Nanobody design against prephenate dehydrogenase

The target is prephenate dehydrogenase, possibly a single domain of it: MQAIIEKLNENLKVVYRQALDADKKLDELQQQGHGKFASLFTKDAGFGFEAKRFKPYVLDVAADVDALSKSEQLDEEQLKKTVFKLQQLLQLLATFK

The starting nanobody, numbered sequentially along its chain: QVQLQESGGGLVQAGGSLRLSCAASGTSLSINIAGWYRQAPGKEREFVATINVVDYGTYADSVKGRFTISRDNAKNTVYLQMNSLKPEDTAVYYCAVLKYRRGSGEPRVAYWGQGTQVTVSS

This is the structural model for those sequences.
Amino acid sequence: MQAIIEKLNENLKVVYRQALDADKKLDELQQQGHGKFASLFTKDAGFGFEAKRFKPYVLDVAADVDALSKSEQLDEEQLKKTVFKLQQLLQLLATFK
Amino acid sequence: QVQLQESGGGLVQAGGSLRLSCAASGTSLSINIAGWYRQAPGKEREFVATINVVDYGTYADSVKGRFTISRDNAKNTVYLQMNSLKPEDTAVYYCAVLKYRRGSGEPRVAYWGQGTQVTVSS
């Protein structure tokens, strides 16, 4: 349990920094008139909302990790969902310039 | 180009151990799920183990307690430690990288390795 939470937090730190950089680039593109952005993820990506920036998604995953860290027993289904969301962020941010 | 290169297969007596390695290039294992699958003659390819981005391993019931999946992100390599091998473990073992597709909650194999033969004799 604790080792998994440590790994989740390590990944969150990486994702958060990448998301801040990516959101700054998205702001710059919008200021340059580069159009209308689609949401970064559709609702079936497991987030339950849509946003045009990364930060809201990172905060959503952070809330999941916080909930997992406060649970006395590992909730494997919640872990699977949290990792699903986290990996989608990692994958999208890796392709984002 | 994504390439997965397995090594470590061979012939081993029942009760023995083998360690499979899979070196990845063209993709980073630190952002992906990696896994091992196997295919015995005349059977469908079956799941053996996966390891996700937080090092949480999931195993088929038939190998739990005997096999351990691990990875080394610095070497971009995933391993399968196989202990207490049985003749039933004889198969070609395939390394896999799994990704979530947009709109899917289940990961799918995006890339396969070429396979390595494991033969366990009695």

All structures and binding effects described here come from computation rather than measurement.

Q: In round 1, what does V54Q/Y100L/G105M do to the starting nanobody?

A: It underperforms by a wide margin in silico. In the parent sequence, V54 in CDR2 rests against target K7 and L8, while in CDR3 Y100 lies on target F84, Q87 and Q88 and G105 grazes F84. The variant has no reliable pose. A polar glutamine may suit the greasy surface of L8 poorly, but the three substitutions cannot be judged separately here.

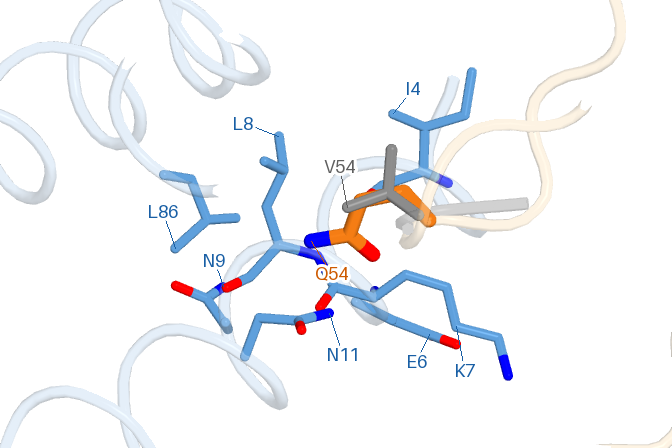
V54Q laid onto the parent's pose near target K7, L8 and N11, with the old side chain gray, the new one orange and target residues blue. Here and below, any dashes link polar atoms that lie close in one sampled model; a bond that most other predictions lack is treated as absent in the text.

Q: Round 2 tries T58E in CDR2. How does it fare?

A: It is predicted to impair binding. Binder T58 has no lasting contact with the target, and the model cannot place the glutamate variant with confidence, so the contacts leave this loss unexplained.

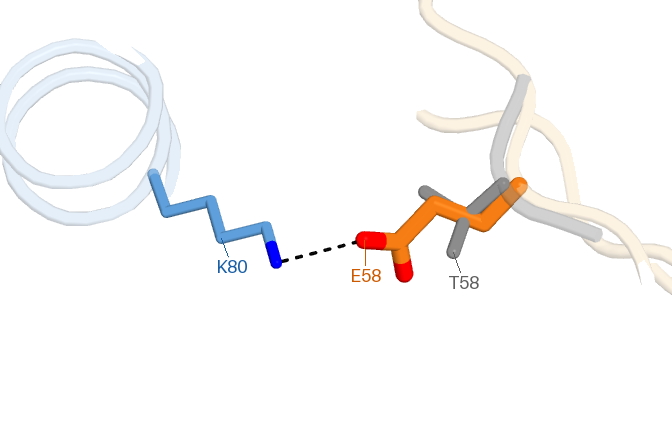
T58E with target K80.

Q: What comes of S104R, in CDR3, in round 3?

A: Predicted binding is essentially unchanged. The arginine only brushes target F84, as the serine does, and binder K99 loses its contact with target Q91. The longer, charged side chain finds no partner, and the substitution is not kept.

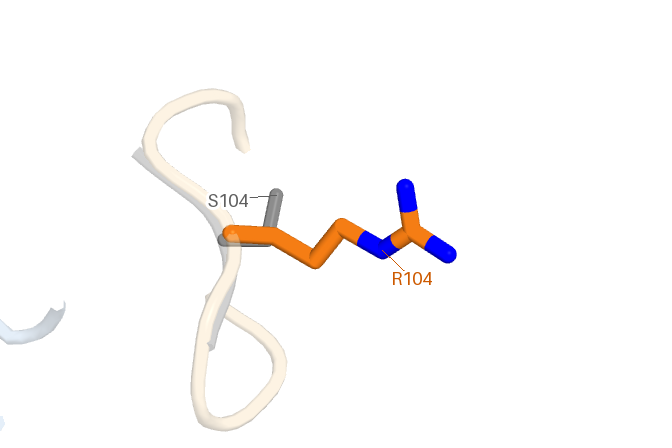
S104R, with no target residue near enough to be drawn.

Q: Round 4 makes Y100S. What is the effect?

A: The variant underperforms in silico and has no dependable pose. The tyrosine ring covers target F84, Q87 and Q88, neighbors on a helix. Serine keeps a hydroxyl but is probably too small to cover that surface.

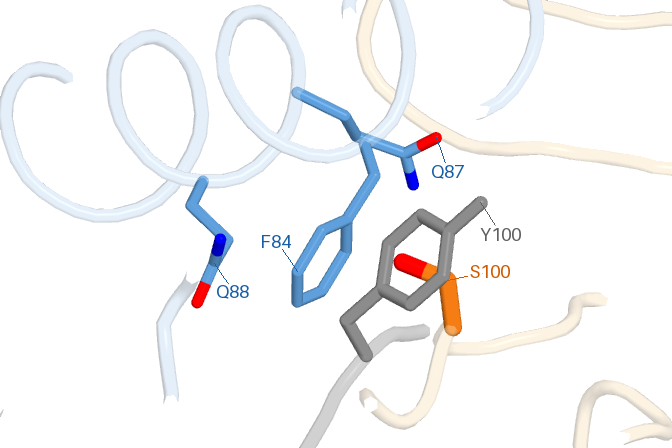
Y100S laid onto the parent's pose beside target F84, Q87 and Q88.

Q: And Y100L, in round 5?

A: It performs on a par with the parent sequence in silico. Leucine covers the same target F84, Q87 and Q88 and gains a backbone hydrogen bond to target Q91, while binder K99 lets go of Q91. Nonpolar bulk seems to matter more here than the hydroxyl, and Y100L alone does not account for round 1. The parent sequence keeps its tyrosine.

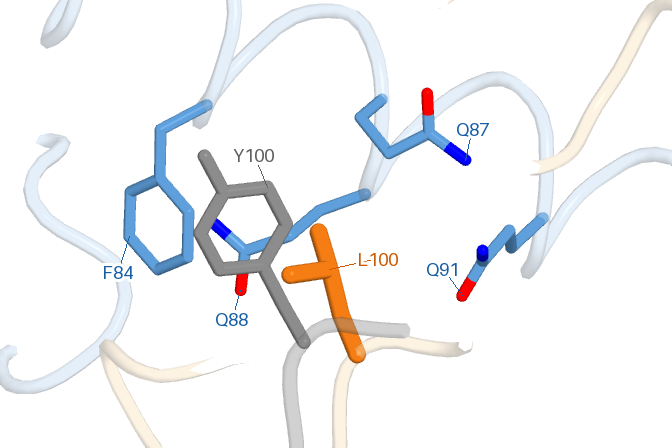
Y100L with target F84, Q87, Q88 and Q91.

Q: How does G105D perform in round 6?

A: The prediction is impaired binding, with no trustworthy pose. Binder G105 makes only glancing contact with target F84. Aspartate may put a charge too near that ring, or CDR3 may need the backbone freedom of glycine.

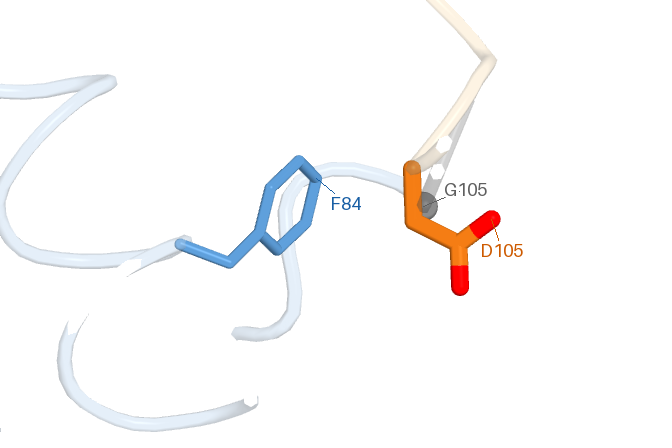
G105D with target F84.

Q: Round 7 combines N32L/N52I/S104R. What happens?

A: The combination underperforms in silico and cannot be placed reliably. In the parent sequence, N32 in CDR1 hydrogen bonds to target Q91, N52 in CDR2 leans on target V83, and S104 skims F84. Leucine cannot make that side-chain hydrogen bond, and branched isoleucine may fit differently against V83. Since S104R is neutral alone, suspicion falls on the other two, though neither is isolated.

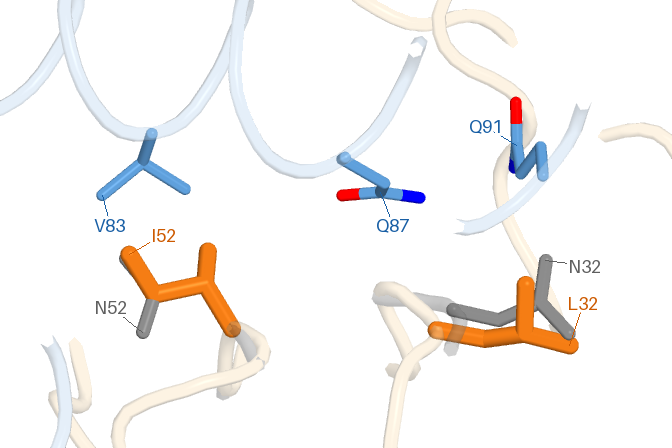
N32L and N52I laid onto the parent's pose near target V83, Q87 and Q91.

Q: What does R102L, in CDR3, do in round 8?

A: It is predicted to impair binding. Binder R102 lightly touches L40 and F41 in a target loop. Leucine might look a natural partner for them, yet the variant's pose is uncertain. Arginine's reach or charge may matter, but such faint contacts do not settle it.

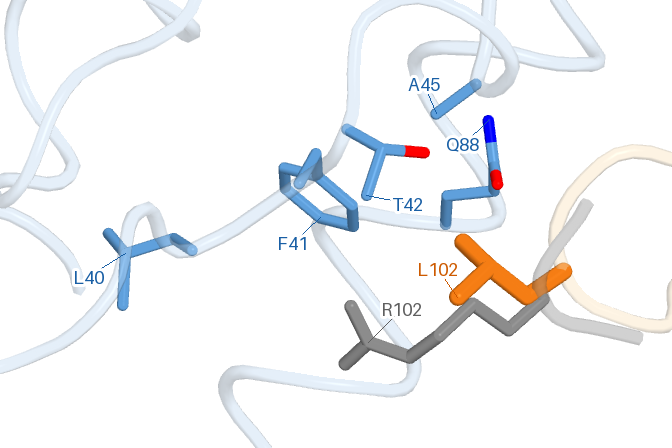
R102L with target L40, F41, T42, A45 and Q88.

Q: Round 9 tests N32H. What is the result?

A: This variant underperforms the parent sequence in silico, and no convincing pose emerges. Histidine can form hydrogen bonds, but its ring holds the polar atoms in different places, so it may fail to reproduce the asparagine's bond to target Q91.

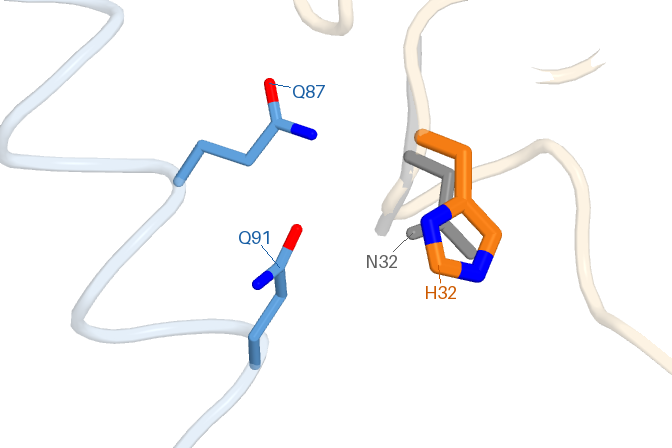
N32H with target Q87 and Q91.

Q: What follows from I33E, in CDR1, in round 10?

A: It is predicted to impair binding severely. Binder I33 sits against target Q87, and the glutamate variant has no reliable pose. A likely reason is that a longer, charged side chain is costly to bury against a neutral amide.

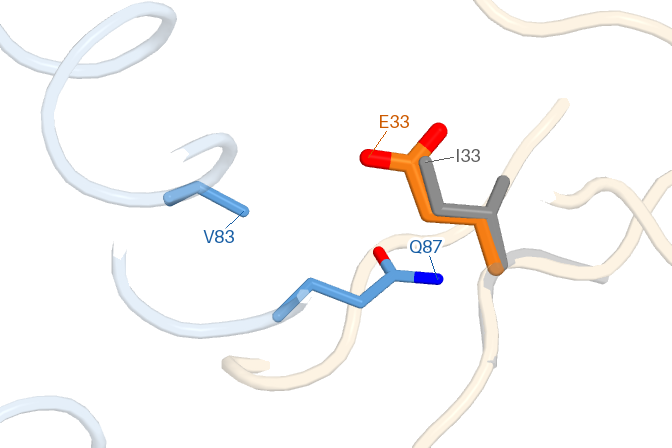
I33E laid onto the parent's pose near target V83 and Q87.

Q: Round 11 tries I33T at the same position. How does it compare?

A: It outperforms the parent sequence in silico. Where isoleucine simply presses on target Q87, threonine hydrogen bonds to it, and binder L98 gains a backbone hydrogen bond to Q87 too. Threonine keeps a compact, branched shape and adds an uncharged hydroxyl, which plausibly suits the glutamine's amide. I33T joins the parent sequence.

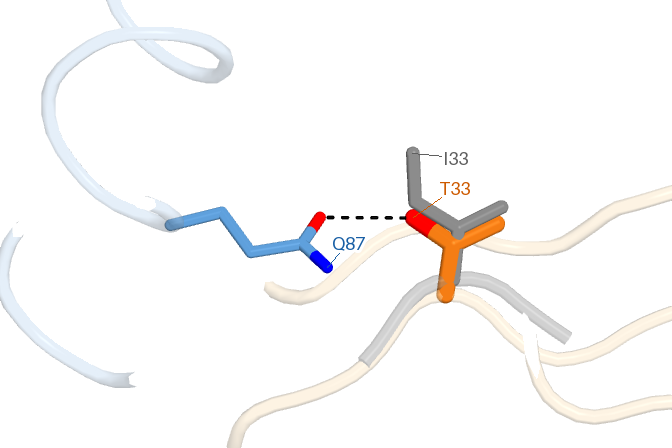
I33T with target Q87.

Q: With T33 in place, what does S104R do in round 12?

A: Once again, predicted binding hardly moves. Serine and arginine alike make only slight contact with target F84, so the added charge still appears to go unused. The parent sequence retains S104.

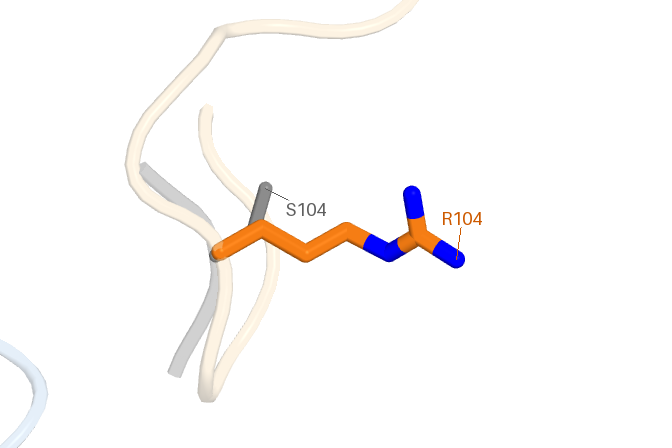
S104R, with no target residue close enough to appear.

Q: Round 13 makes N32D/Y56G/K99R. How does that turn out?

A: It underperforms badly in silico and yields no dependable pose. In the parent sequence, N32 now only grazes target Q87 and Q91, and K99 in CDR3 rests on Q91. Y56 in CDR2 lies against target I4, E76 and L79 and hydrogen bonds to E76. Glycine can do none of that side chain's work, making Y56G a plausible cause, though the new charge at 32 or the arginine at 99 could contribute.

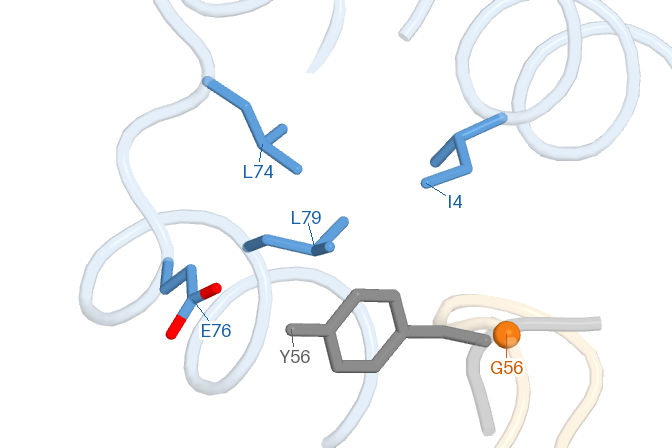
Y56G laid onto the parent's pose near target I4, L74, E76 and L79.

Q: What is the effect of Y100F/S104R/P107L, all in CDR3, in round 14?

A: The set is predicted to improve binding greatly. F100 keeps the tyrosine's contacts with target F84 and Q87 and its backbone hydrogen bond to Q91, and also lies against Q88. L107 reaches target F84, where proline has no steady contact. R104 lightly touches target D44 and Q88, in place of the serine's brush with F84.

Elsewhere, binder G103 gains a backbone hydrogen bond to target T42 and binder D55 settles against target K7, while binder V53 loses its backbone bond to target N11. More nonpolar cover for F84 and a loop freed from proline could both help, but this round cannot divide the credit. All three substitutions are carried forward.

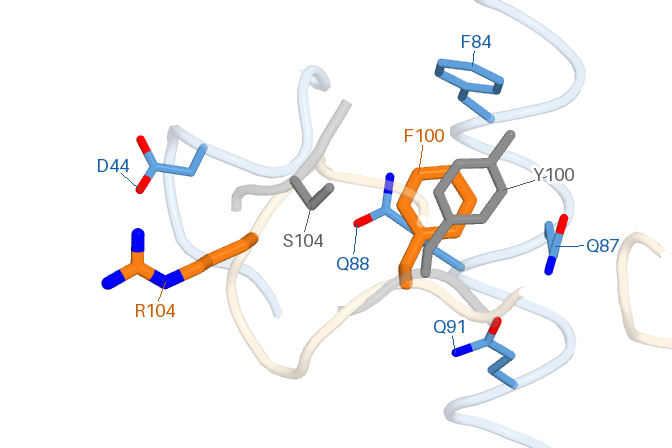
Y100F and S104R with target D44, F84, Q87, Q88 and Q91.

Q: Round 15 tries N32A/T33V/F100Y. What happens?

A: It underperforms the new parent sequence in silico. A32 only skims target Q87, losing the asparagine's faint touch on Q91. V33 rests on Q87 but lacks threonine's hydrogen bond, and Y100 makes the same contacts as phenylalanine.

Binder L98 loses its backbone bond to target Q87, while binder I31 and V53 each gain one, and contact with target I4 passes from binder Y56 to V54. Losing the hydroxyl at 33 fits the lesson of round 11, although the other substitutions may share the blame.

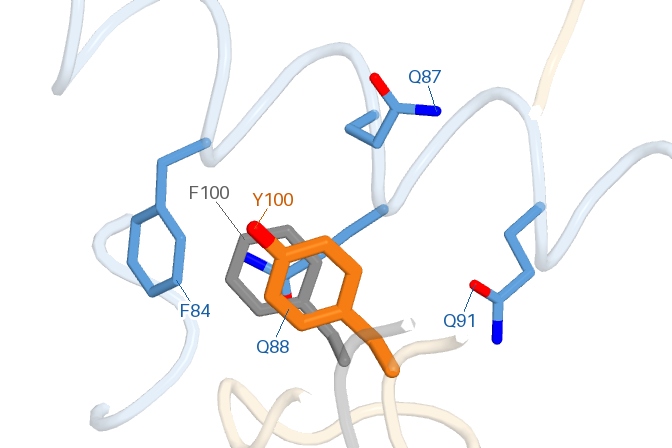
F100Y with target F84, Q87, Q88 and Q91.

Q: How does T33H fare in round 16?

A: A large impairment of binding is predicted, and the pose becomes unreliable. Histidine is polar, but its ring is probably too bulky to take over threonine's hydrogen bond to target Q87. Together with I33E, this suggests a tight site that prefers compact, branched side chains.

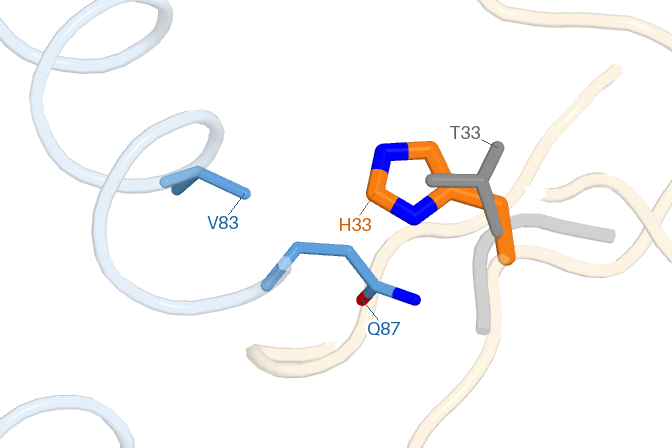
T33H with target V83 and Q87.

Q: What does N32F do in round 17?

A: It is predicted to improve binding. The asparagine is in only marginal contact with target Q87 and Q91, whereas phenylalanine lies against Q91. Binder F100 also comes to rest on Q91 as K99 leaves it, and backbone hydrogen bonds form from binder T33 to target Q87 and from binder G105 to target D44.

A broad, nonpolar ring may cover the glutamine well. Histidine's poorer showing in round 9 could reflect its polarity, or the fact that N32 has a hydrogen bond to lose in that earlier parent sequence. N32F is kept.

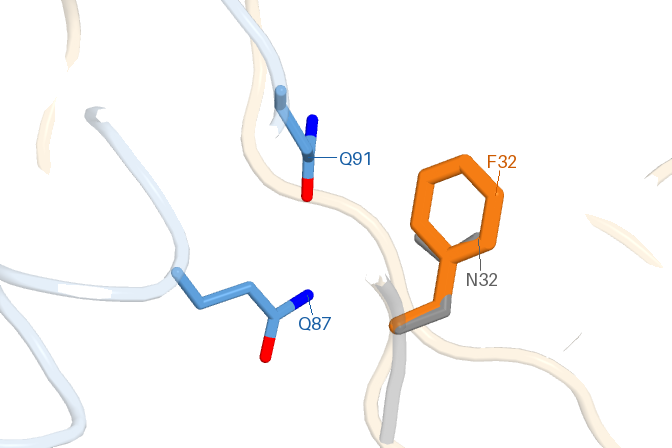
N32F with target Q87 and Q91.

Q: In round 18, what does F100Y do by itself?

A: It underperforms in silico. Tyrosine gains a hydrogen bond to target D44 and contact with A45, and keeps F84, Q88 and the backbone bond to Q91, but it no longer lies against Q87 or Q91. Binder G103 loses its backbone bonds to target T42, while G103 and R104 form backbone bonds to D44 and binder V53 meets target L86. The hydroxyl seems to draw the ring toward D44 at the expense of a better fit. The parent sequence keeps F100.

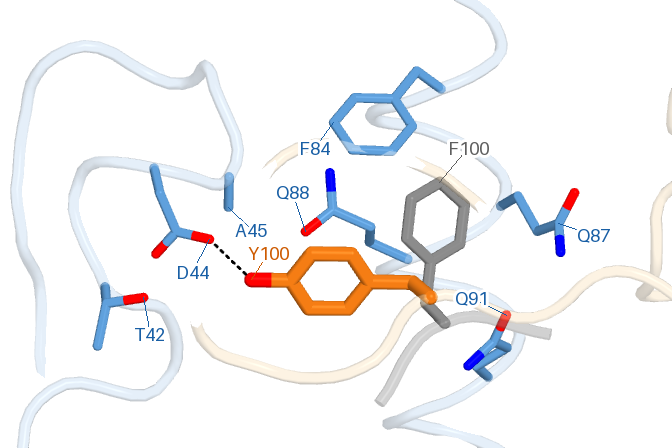
F100Y with target T42, D44, A45, F84, Q87, Q88 and Q91.

The best design overall is the one from round 17, carrying N32F/I33T/Y100F/S104R/P107L. It far outperforms the starting nanobody in silico, and its interface is modelled with confidence.

Its sequence is: QVQLQESGGGLVQAGGSLRLSCAASGTSLSIFTAGWYRQAPGKEREFVATINVVDYGTYADSVKGRFTISRDNAKNTVYLQMNSLKPEDTAVYYCAVLKFRRGRGELRVAYWGQGTQVTVSS

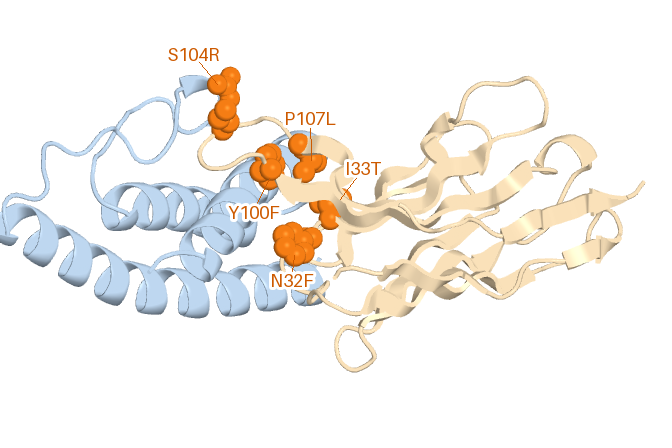
The whole final complex, with the target pale blue, the binder pale orange and the side chains that differ from the start as orange spheres.

The predictions favor a binder centered on the target helix bearing F84, Q87, Q88 and Q91. They favor a small hydrogen-bonding threonine at binder position 33 for Q87, a phenylalanine at 32 against Q91, and a bulky nonpolar side chain at 100, with phenylalanine preferred over tyrosine. Leucine at 107 belongs to the favored CDR3, though it is never tested alone.

Around that center, binder I31 and V53 cover target L90, N52 meets V83, and V54 rests on K7 and L8. Binder D55 supplies a negative charge for target K7, and Y56 offers a ring to I4 and L79 and a hydroxyl to E76. In CDR3 of the final model, R102 lies against target L92, G103 and G105 make backbone hydrogen bonds to T42 and D44, and R104 forms a salt bridge with D44. These supporting roles rest largely on modelled contacts, and R104 brings no predicted gain alone.

The predictions disfavor glutamate or histidine at binder position 33, serine at 100, leucine at 102, aspartate at 105, glutamate at 58 and, in the starting design, histidine at 32. Removing the ring at 56 or making 54 polar also looks risky, though each is tried only in combination.